# Substitutions in an antibody Fv against GlpE

The target is the bacterial thiosulfate sulfurtransferase GlpE.

Target sequence: MNDQKPFSPQDIRPAAGYAGDITPQKAWEWVHQDKALLIDVRTSAELAWVGYVPGGVHIAWKEWPGMVGNEQFDHRLEEVAPDLTRPLLFLCRSGQRSVFAAQRATALGYTAAYNILDGFEGVLDAHGHRNTVSGWRSLDLPWQQG

Starting Fv, with VH and VL each numbered sequentially: VH: QVQLQESGPGLVKPSETLSLTCTVSGFSSSGSVVHWVRQAPGKGLEWLGVILGKSRTYYNTPFTSRLTISVDTSKNQFSLKLSSVTAADTAVYYCARQDRVTDIHWGQGTLVTVSS VL: EIVLTQSPDFQSVTPKEKVTITCRASQSIVLYLHWYQQKPDQSPKLLIKHSSELVSGIPSRFSGSGSGTDFTLTINSLEAEDAATYYCQQRDILPLTFGQGTKLEIK

Backbone model:
Amino acid sequence: MNDQKPFSPQDIRPAAGYAGDITPQKAWEWVHQDKALLIDVRTSAELAWVGYVPGGVHIAWKEWPGMVGNEQFDHRLEEVAPDLTRPLLFLCRSGQRSVFAAQRATALGYTAAYNILDGFEGVLDAHGHRNTVSGWRSLDLPWQQG
Amino acid sequence: QVQLQESGPGLVKPSETLSLTCTVSGFSSSGSVVHWVRQAPGKGLEWLGVILGKSRTYYNTPFTSRLTISVDTSKNQFSLKLSSVTAADTAVYYCARQDRVTDIHWGQGTLVTVSS
Amino acid sequence: EIVLTQSPDFQSVTPKEKVTITCRASQSIVLYLHWYQQKPDQSPKLLIKHSSELVSGIPSRFSGSGSGTDFTLTINSLEAEDAATYYCQQRDILPLTFGQGTKLEIK
Repeated sequence: MNDQKPFSPQDIRPAAGYAGDITPQKAWEWVHQDKALLIDVRTSAELAWVGYVPGGVHIAWKEWPGMVGNEQFDHRLEEVAPDLTRPLLFLCRSGQRSVFAAQRATALGYTAAYNILDGFEGVLDAHGHRNTVSGWRSLDLPWQQG
Repeated sequence: QVQLQESGPGLVKPSETLSLTCTVSGFSSSGSVVHWVRQAPGKGLEWLGVILGKSRTYYNTPFTSRLTISVDTSKNQFSLKLSSVTAADTAVYYCARQDRVTDIHWGQGTLVTVSS
Repeated sequence: EIVLTQSPDFQSVTPKEKVTITCRASQSIVLYLHWYQQKPDQSPKLLIKHSSELVSGIPSRFSGSGSGTDFTLTINSLEAEDAATYYCQQRDILPLTFGQGTKLEIK
């Protein structure tokens, strides 16, 4: 019966330097209702080989070769979200790069920049595997693969 | 065009609260991003804080206990309150509205003097 | 908090000379630094965004460079109207911060 409970107040938690952390389930709810824009900040290779969220926008935080910071991040963000009040939900692999992206967006003036907890693949389990204990994919939220 | 006008008392006594308003014309304040910056006479620019949208605020570290920035969307007005002022708070105070990442419109500034 | 230190604090300059102003950040801000010009009794005016991008309408004699912690504003062939105080501002992380300013005067 726990799947029928309303989401707890911890579905969105305030954070220093950006609007907050949001669970993948709540993030999908906002995206599905057209209340927010999902921005995948993983590398192009990760979208191509691991999978992606349909309808999301891709703006890499870092890219290969060398995992170098994306100097076009600000410009691309302004192109896809010119309205500073558009809620933004940043998704990465496991929830780290997306914190930096949310902080950057907040410094740029975006009023509602969120980090999606646990990212696309989730954290490592005791055996060093992802997609077992957390993450967008392990929650059976919408995703596709090439 | 977008216009910003700061207003408030020119003189505030020490230990009291400095209160300023910034009236923005030419667009709605409900989704606005407004920064406050001050400049003591003969000194540099000092960023005080920002309000993002209706209530999310970020303050410069020295001001976190004394500064409140708010918006009244029914009046299209942004407010700054700085409590427990001293002579060191004498400055020209600016509001600046951010439309896009780099599109910033500054008010003309208003001088506030803290003196007995 | 990211501290920005400008150099020099003050410089007396001759028209037509090349002027260089530096801004050093206390930690890397990648390229998220803006340059402002402020003339007496005026509000600040944005000159350069993102370290090196000239704002539309600003004369081409102004240029910016740098990344990480070291940034430079250059005025190639100074004009008399460039007498002003120049500030760098970082926009990488809140709270936003300004450098202390560099005042340029004409000899």

All structures and effects on binding described here are computational predictions, not measurements.

1. VL Y32→R and VL R91→F are made together on the starting Fv, the current lead. VL Y32 rests against GlpE D74 and R104, and the backbone of VL R91 hydrogen-bonds to that same arginine. The design comes out far behind in the prediction, and both substitutions are dropped. No reliable pose emerges. A backbone bond does not require a particular side chain, but replacing arginine with phenylalanine could reshape the loop that presents it; the effects of the two substitutions cannot be separated here.

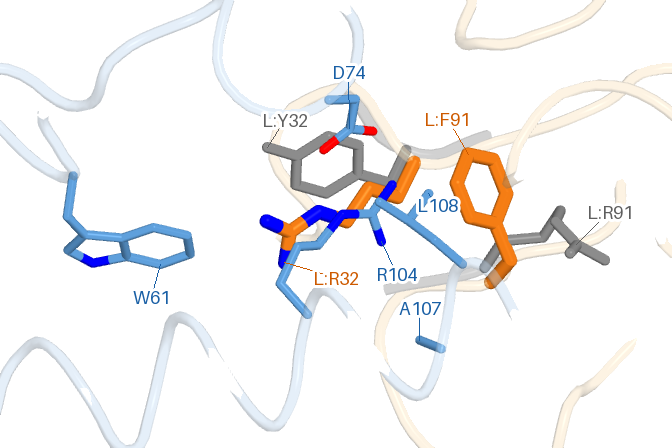
VL Y32→R and VL R91→F are overlaid on the earlier pose near GlpE W61, D74, R104, A107 and L108, with old side chains gray, new ones orange and target residues blue. Each close-up shows one of several predicted models, with close polar atoms joined by dashes; the text goes by what most predictions agree on, which may be fewer bonds.

2. VL D92→E lengthens the CDR-L3 aspartate that forms a salt bridge with GlpE R104. The substitution is predicted to weaken binding and is not kept. The Fv cannot be placed with confidence, but since the charge is unchanged, the extra methylene probably suits the local geometry less well.

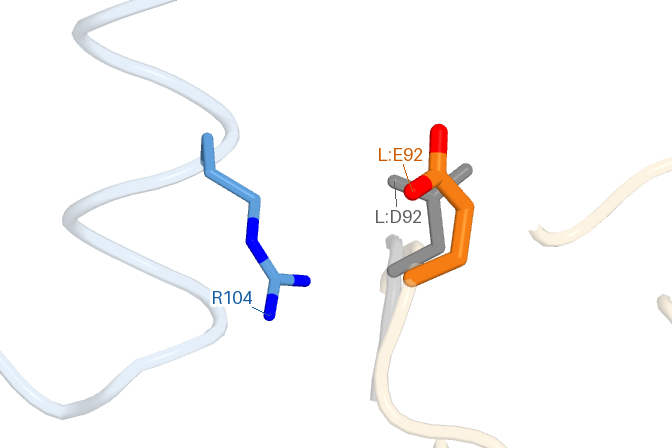
VL D92→E is shown beside GlpE R104.

3. VH V101→I alters a CDR-H3 residue that sits against GlpE E78, L108 and Y110. This design comes out ahead in the prediction and becomes the current lead. Isoleucine touches the same residues as valine. It keeps the branched, nonpolar shape and adds a carbon, which likely fills the space beside the target's leucine and tyrosine more fully.

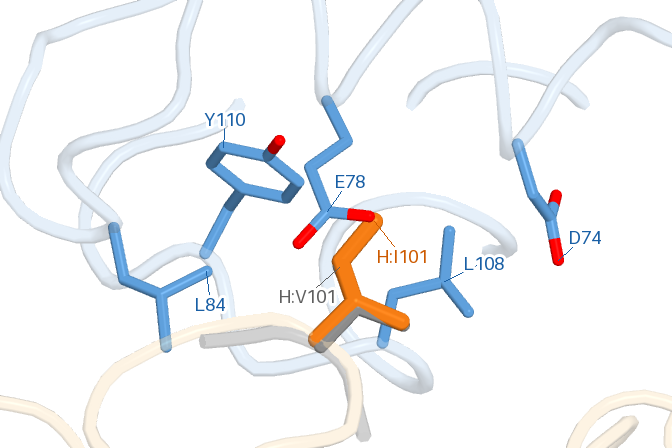
VH V101→I is shown among GlpE D74, E78, L84, L108 and Y110.

4. VH R56→T is paired with VL L94→I. In CDR-H2, VH R56 lies against GlpE A19 and hydrogen-bonds to the backbone of GlpE T111, while VL L94 in CDR-L3 covers GlpE A107. The pair is predicted to diminish binding, so the current lead stands. The new contacts are uncertain. Threonine is probably too short to reach the backbone as arginine does, though the different branching of isoleucine may also matter.

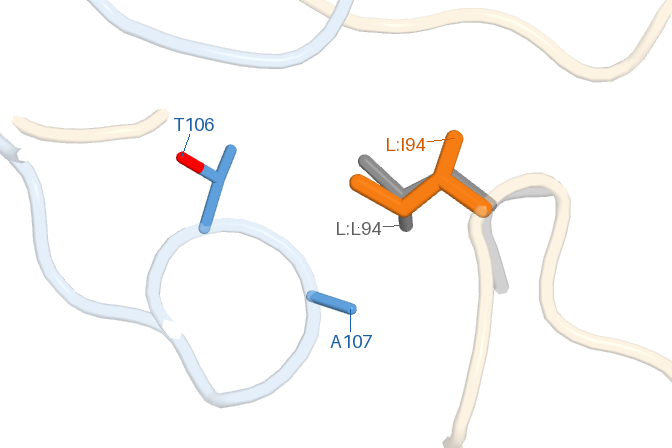
VL L94→I is shown next to GlpE T106 and A107.

5. VL D92→S and VL I93→V change neighbors in CDR-L3. In the current lead, VL D92 holds GlpE R104 through both a salt bridge and a backbone hydrogen bond, whereas VL I93 only grazes GlpE A107. Predicted binding weakens sharply, and the design is set aside. It has no dependable pose. Losing the negative charge opposite the arginine is a plausible cause, although the serine is not tested alone.

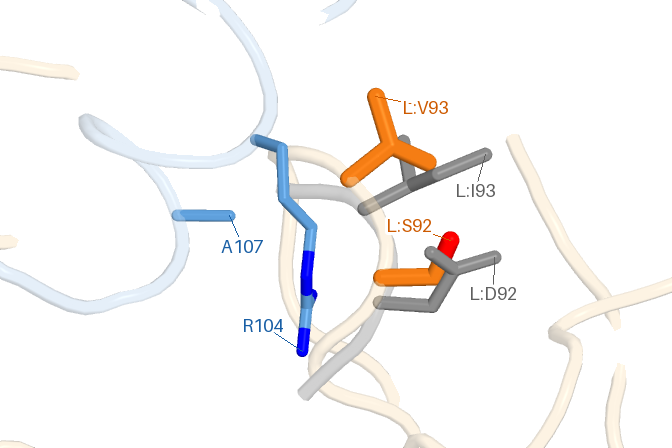
VL D92→S and VL I93→V are shown with GlpE R104 and A107.

6. VH L52→Y comes with VH D99→N. The CDR-H2 leucine lies over GlpE G109 and T111, and the CDR-H3 aspartate makes only glancing contact with GlpE P82 and L84. The design falls behind the current lead in the prediction and is dropped. Its placement on the target is unresolved. Tyrosine may be too bulky so close to the target loop, or removing the aspartate's charge may unsettle CDR-H3.

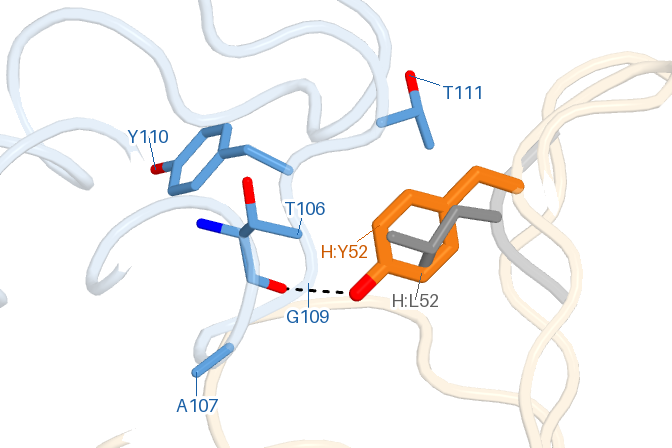
VH L52→Y is shown against GlpE T106, A107, G109, Y110 and T111.

7. VH G53→M and VH R56→K both fall in CDR-H2. VH G53 just brushes GlpE T111, while VH R56 bonds to that residue's backbone and leans on GlpE A19. Together they are predicted to weaken binding greatly, and neither is kept. There is no trustworthy pose to inspect. Methionine may crowd a spot that suits glycine, and lysine, though still positive, lacks arginine's flat hydrogen-bonding guanidinium group.

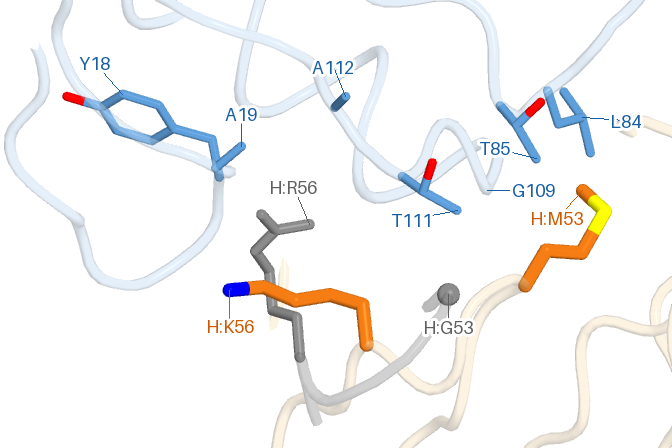
VH G53→M and VH R56→K are shown with GlpE residues including A19, L84, G109 and T111.

8. VH G31→K is combined with VL Y32→R. VH G31, in CDR-H1, scarcely reaches GlpE T85 and T111, and VL Y32, in CDR-L1, rests on GlpE D74 and R104. The combination is predicted to boost binding and becomes the current lead. VH K31 now lies against GlpE T85. VL R32 forms a salt bridge with GlpE D74 and stays against R104 despite their like charges. Either new contact could explain the gain. Since arginine is accommodated here, VL R91→F looks the likelier source of trouble in design 1.

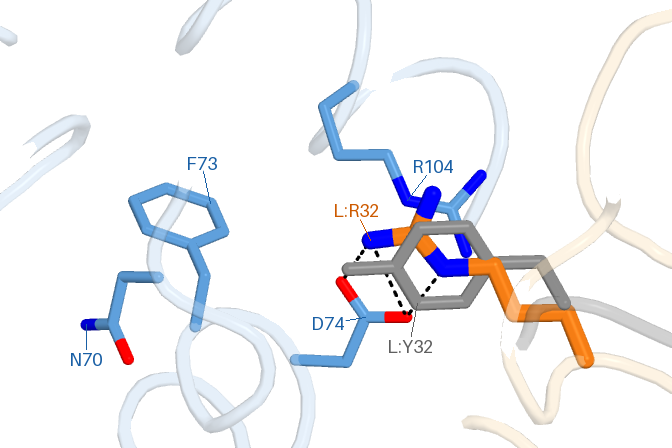
VL Y32→R is shown near GlpE N70, F73, D74 and R104.

9. VH K31→H and VL R32→W put rings at those same positions, replacing the lysine on GlpE T85 and the arginine that pairs with GlpE D74 beside R104. The prediction puts this design far behind, and the current lead is unchanged. No pose is well supported. Tryptophan cannot form the salt bridge and is bulkier than the original tyrosine, while histidine may not reproduce the lysine's contact. Either could contribute.

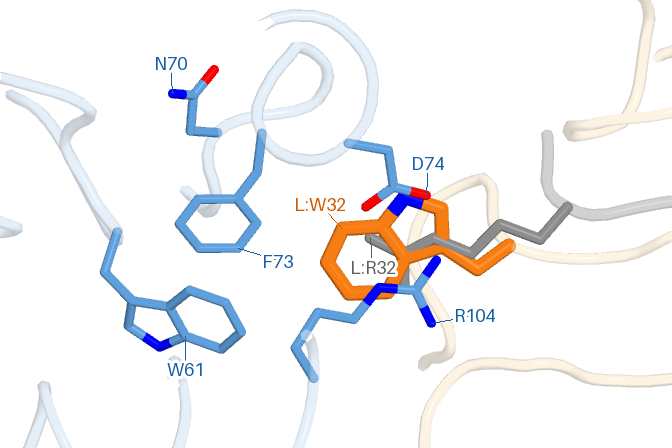
VL R32→W is shown among GlpE W61, N70, F73, D74 and R104.

10. VL D92→E is now made on the current lead, where the aspartate has a salt bridge and a backbone hydrogen bond to GlpE R104. As in design 2, it is predicted to diminish binding and is discarded. This time the contacts can be read, and glutamate keeps both interactions, so they do not explain the loss. The same outcome in two backgrounds suggests that the shorter acid reaches the arginine with less strain or less loss of flexibility.

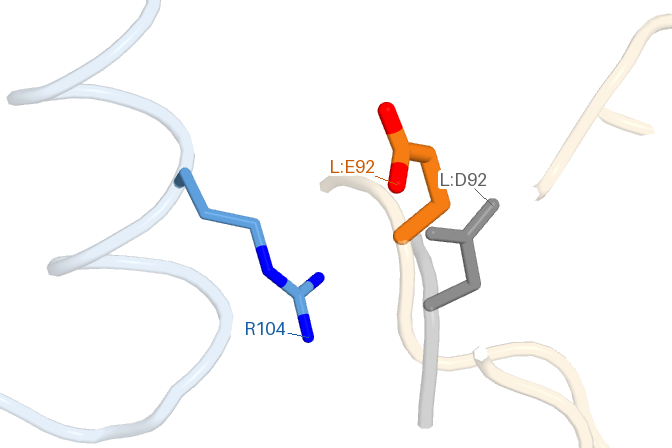
VL D92→E is drawn with GlpE R104.

11. VH R56→G and VH Q98→L replace residues that hydrogen-bond to the GlpE backbone, at T111 and L108 respectively. The arginine also contacts GlpE A19, and the CDR-H3 glutamine contacts GlpE L84. A large drop in binding is predicted, and the substitutions are not carried forward. The pose is uncertain, but neither new residue has a side chain able to hydrogen-bond, so the design probably loses its anchors on this stretch of backbone.

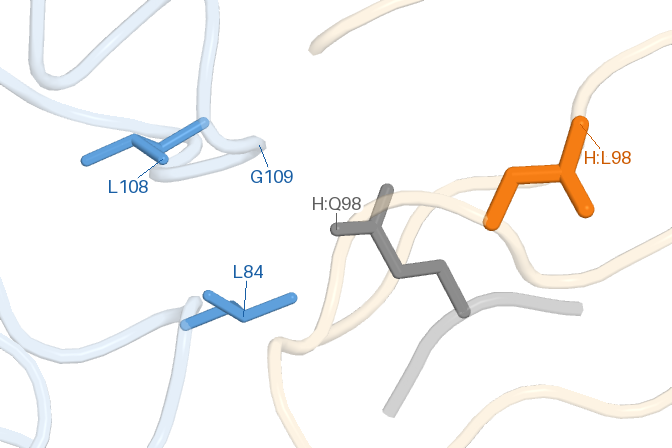
VH Q98→L is overlaid on the earlier pose beside GlpE L84, L108 and G109.

12. VH V33→S in CDR-H1 accompanies VH G53→W in CDR-H2. Here the valine lightly touches GlpE L84, G109 and T111, and the glycine skims GlpE T111. The design comes out far behind in the prediction and is dropped. It gives no reliable view of new contacts. As in design 7, a large side chain at VH 53 may lack room or distort the loop, while serine may give up useful nonpolar surface near GlpE L84.

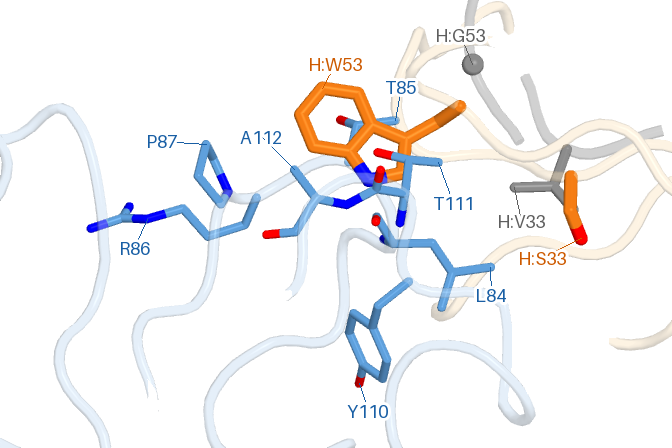
VH V33→S and VH G53→W are overlaid on the earlier pose near GlpE L84 to P87 and Y110 to A112.

13. VH D103→K reverses a charge in CDR-H3, and VL L31→S puts a small polar residue in CDR-L1. Neither old residue contacts GlpE consistently in the current lead. The pair is predicted to strengthen binding, and this design becomes the current lead. The new residues make no stable contact either, so direct interactions do not account for the gain. An indirect effect on loop shape or overall charge is possible.

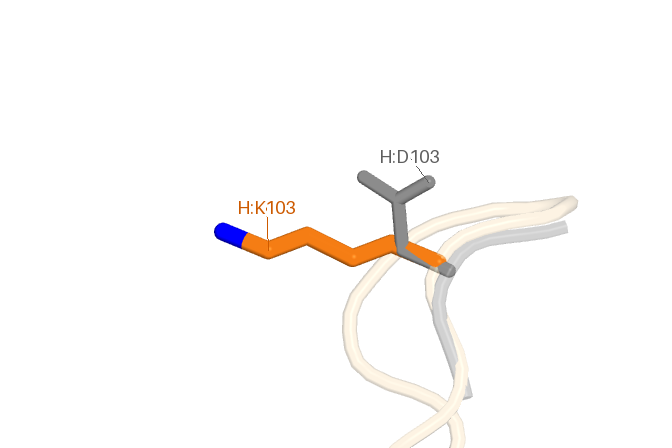
VH D103→K is shown with no GlpE residue close enough to draw.

14. VH L52→Q and VL V30→S exchange nonpolar side chains for polar ones. The leucine covers GlpE G109 and T111, and the CDR-L1 valine sits against GlpE E71. Predicted binding weakens, leaving the current lead in place. VH Q52 hydrogen-bonds to the backbone of GlpE T106 and still meets T111, but no longer covers G109. VL S30 only grazes GlpE E71, while elsewhere VH K31 settles against GlpE T85. The added contacts apparently do not repay the lost nonpolar packing.

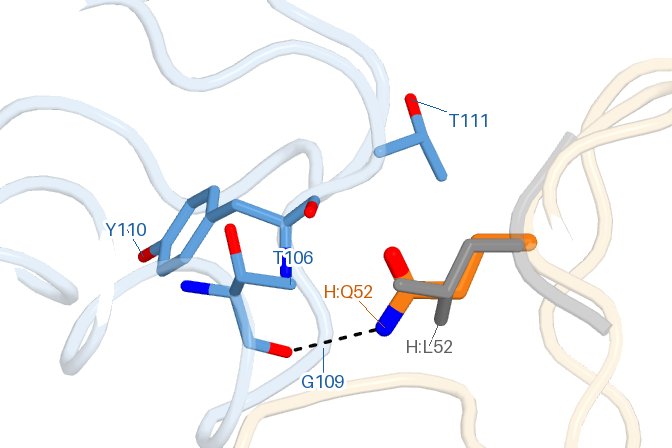
VH L52→Q is shown with GlpE T106, G109, Y110 and T111.

15. VH I101→F is made with VL R32→K. The isoleucine sits against GlpE E78, L108 and Y110, and the arginine forms its salt bridge with GlpE D74 alongside R104. The design comes out behind in the prediction and is not kept. Both new residues retain those contacts, but others shift. VH V33 and VH Q98 lose GlpE L84, and VL V30 loses GlpE E71. Meanwhile VH V33 meets GlpE G109, VH Y58 rests on GlpE Y18, and VH R56 hydrogen-bonds to GlpE Y114. The larger ring may nudge the Fv into a less favorable fit, though the lysine could share responsibility.

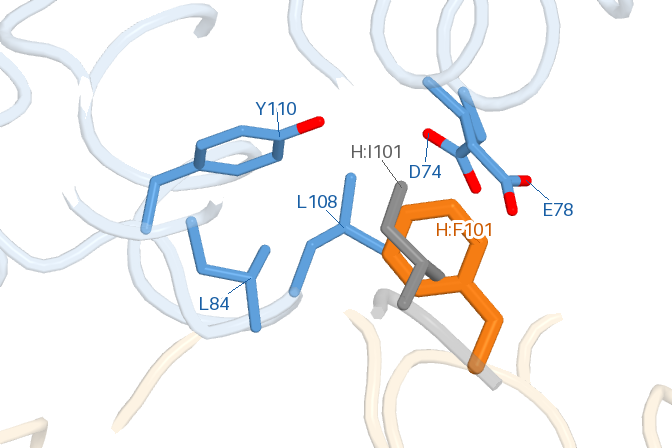
VH I101→F is shown among GlpE D74, E78, L84, L108 and Y110.

Design 13 is the best overall, carrying VH G31→K, VH V101→I, VH D103→K, VL L31→S and VL Y32→R. It comes out far ahead of the starting Fv in the prediction, and its interface is modeled with moderate confidence.

Final Fv: VH: QVQLQESGPGLVKPSETLSLTCTVSGFSSSKSVVHWVRQAPGKGLEWLGVILGKSRTYYNTPFTSRLTISVDTSKNQFSLKLSSVTAADTAVYYCARQDRITKIHWGQGTLVTVSS VL: EIVLTQSPDFQSVTPKEKVTITCRASQSIVSRLHWYQQKPDQSPKLLIKHSSELVSGIPSRFSGSGSGTDFTLTINSLEAEDAATYYCQQRDILPLTFGQGTKLEIK

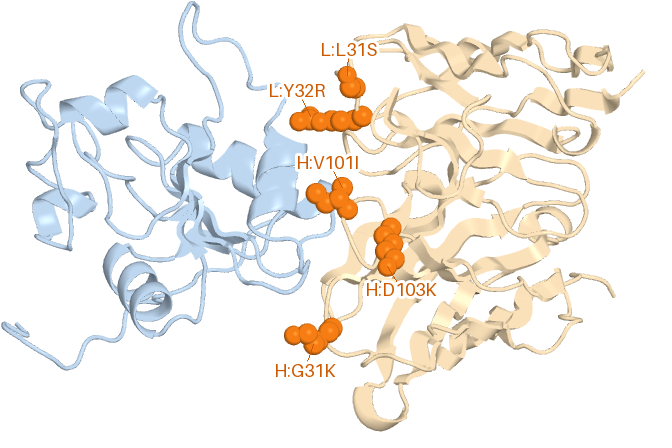
The final complex is shown with GlpE pale blue, the Fv pale orange and the side chains that differ from the start as orange spheres.

The predictions favor a binder that meets GlpE D74 and R104 with opposite charges. The clearest case is aspartate at VL 92, facing R104, where even glutamate falls behind. Arginine at VL 32 pairs with GlpE D74, although its benefit appears only together with lysine at VH 31. Around them, the backbone of VL R91 bonds to GlpE R104, VL L94 covers GlpE A107, VL V30 meets GlpE E71, and the untested VL H50 and E53 contact GlpE H75.

On VH, the predictions favor medium-sized nonpolar side chains: isoleucine at 101 against GlpE L108 and Y110, and, on less direct evidence, leucine at 52 and valine at 33. VH R56 and Q98 supply long polar side chains that reach the target backbone, and the untested VH Y58 lies on GlpE G17 and T106. VH K103 and VL S31 are favored as a pair without any steady target contact.

The predictions argue against lengthening or neutralizing VL D92, adding bulk at VH G53, replacing VH R56 or Q98, and making the nonpolar contact residues polar. They also disfavor designs with tyrosine at VH 52, phenylalanine at VH 101 or VL 91, or tryptophan at VL 32. Apart from VL D92→E, these cautions come from paired substitutions, so each is tentative for any single position.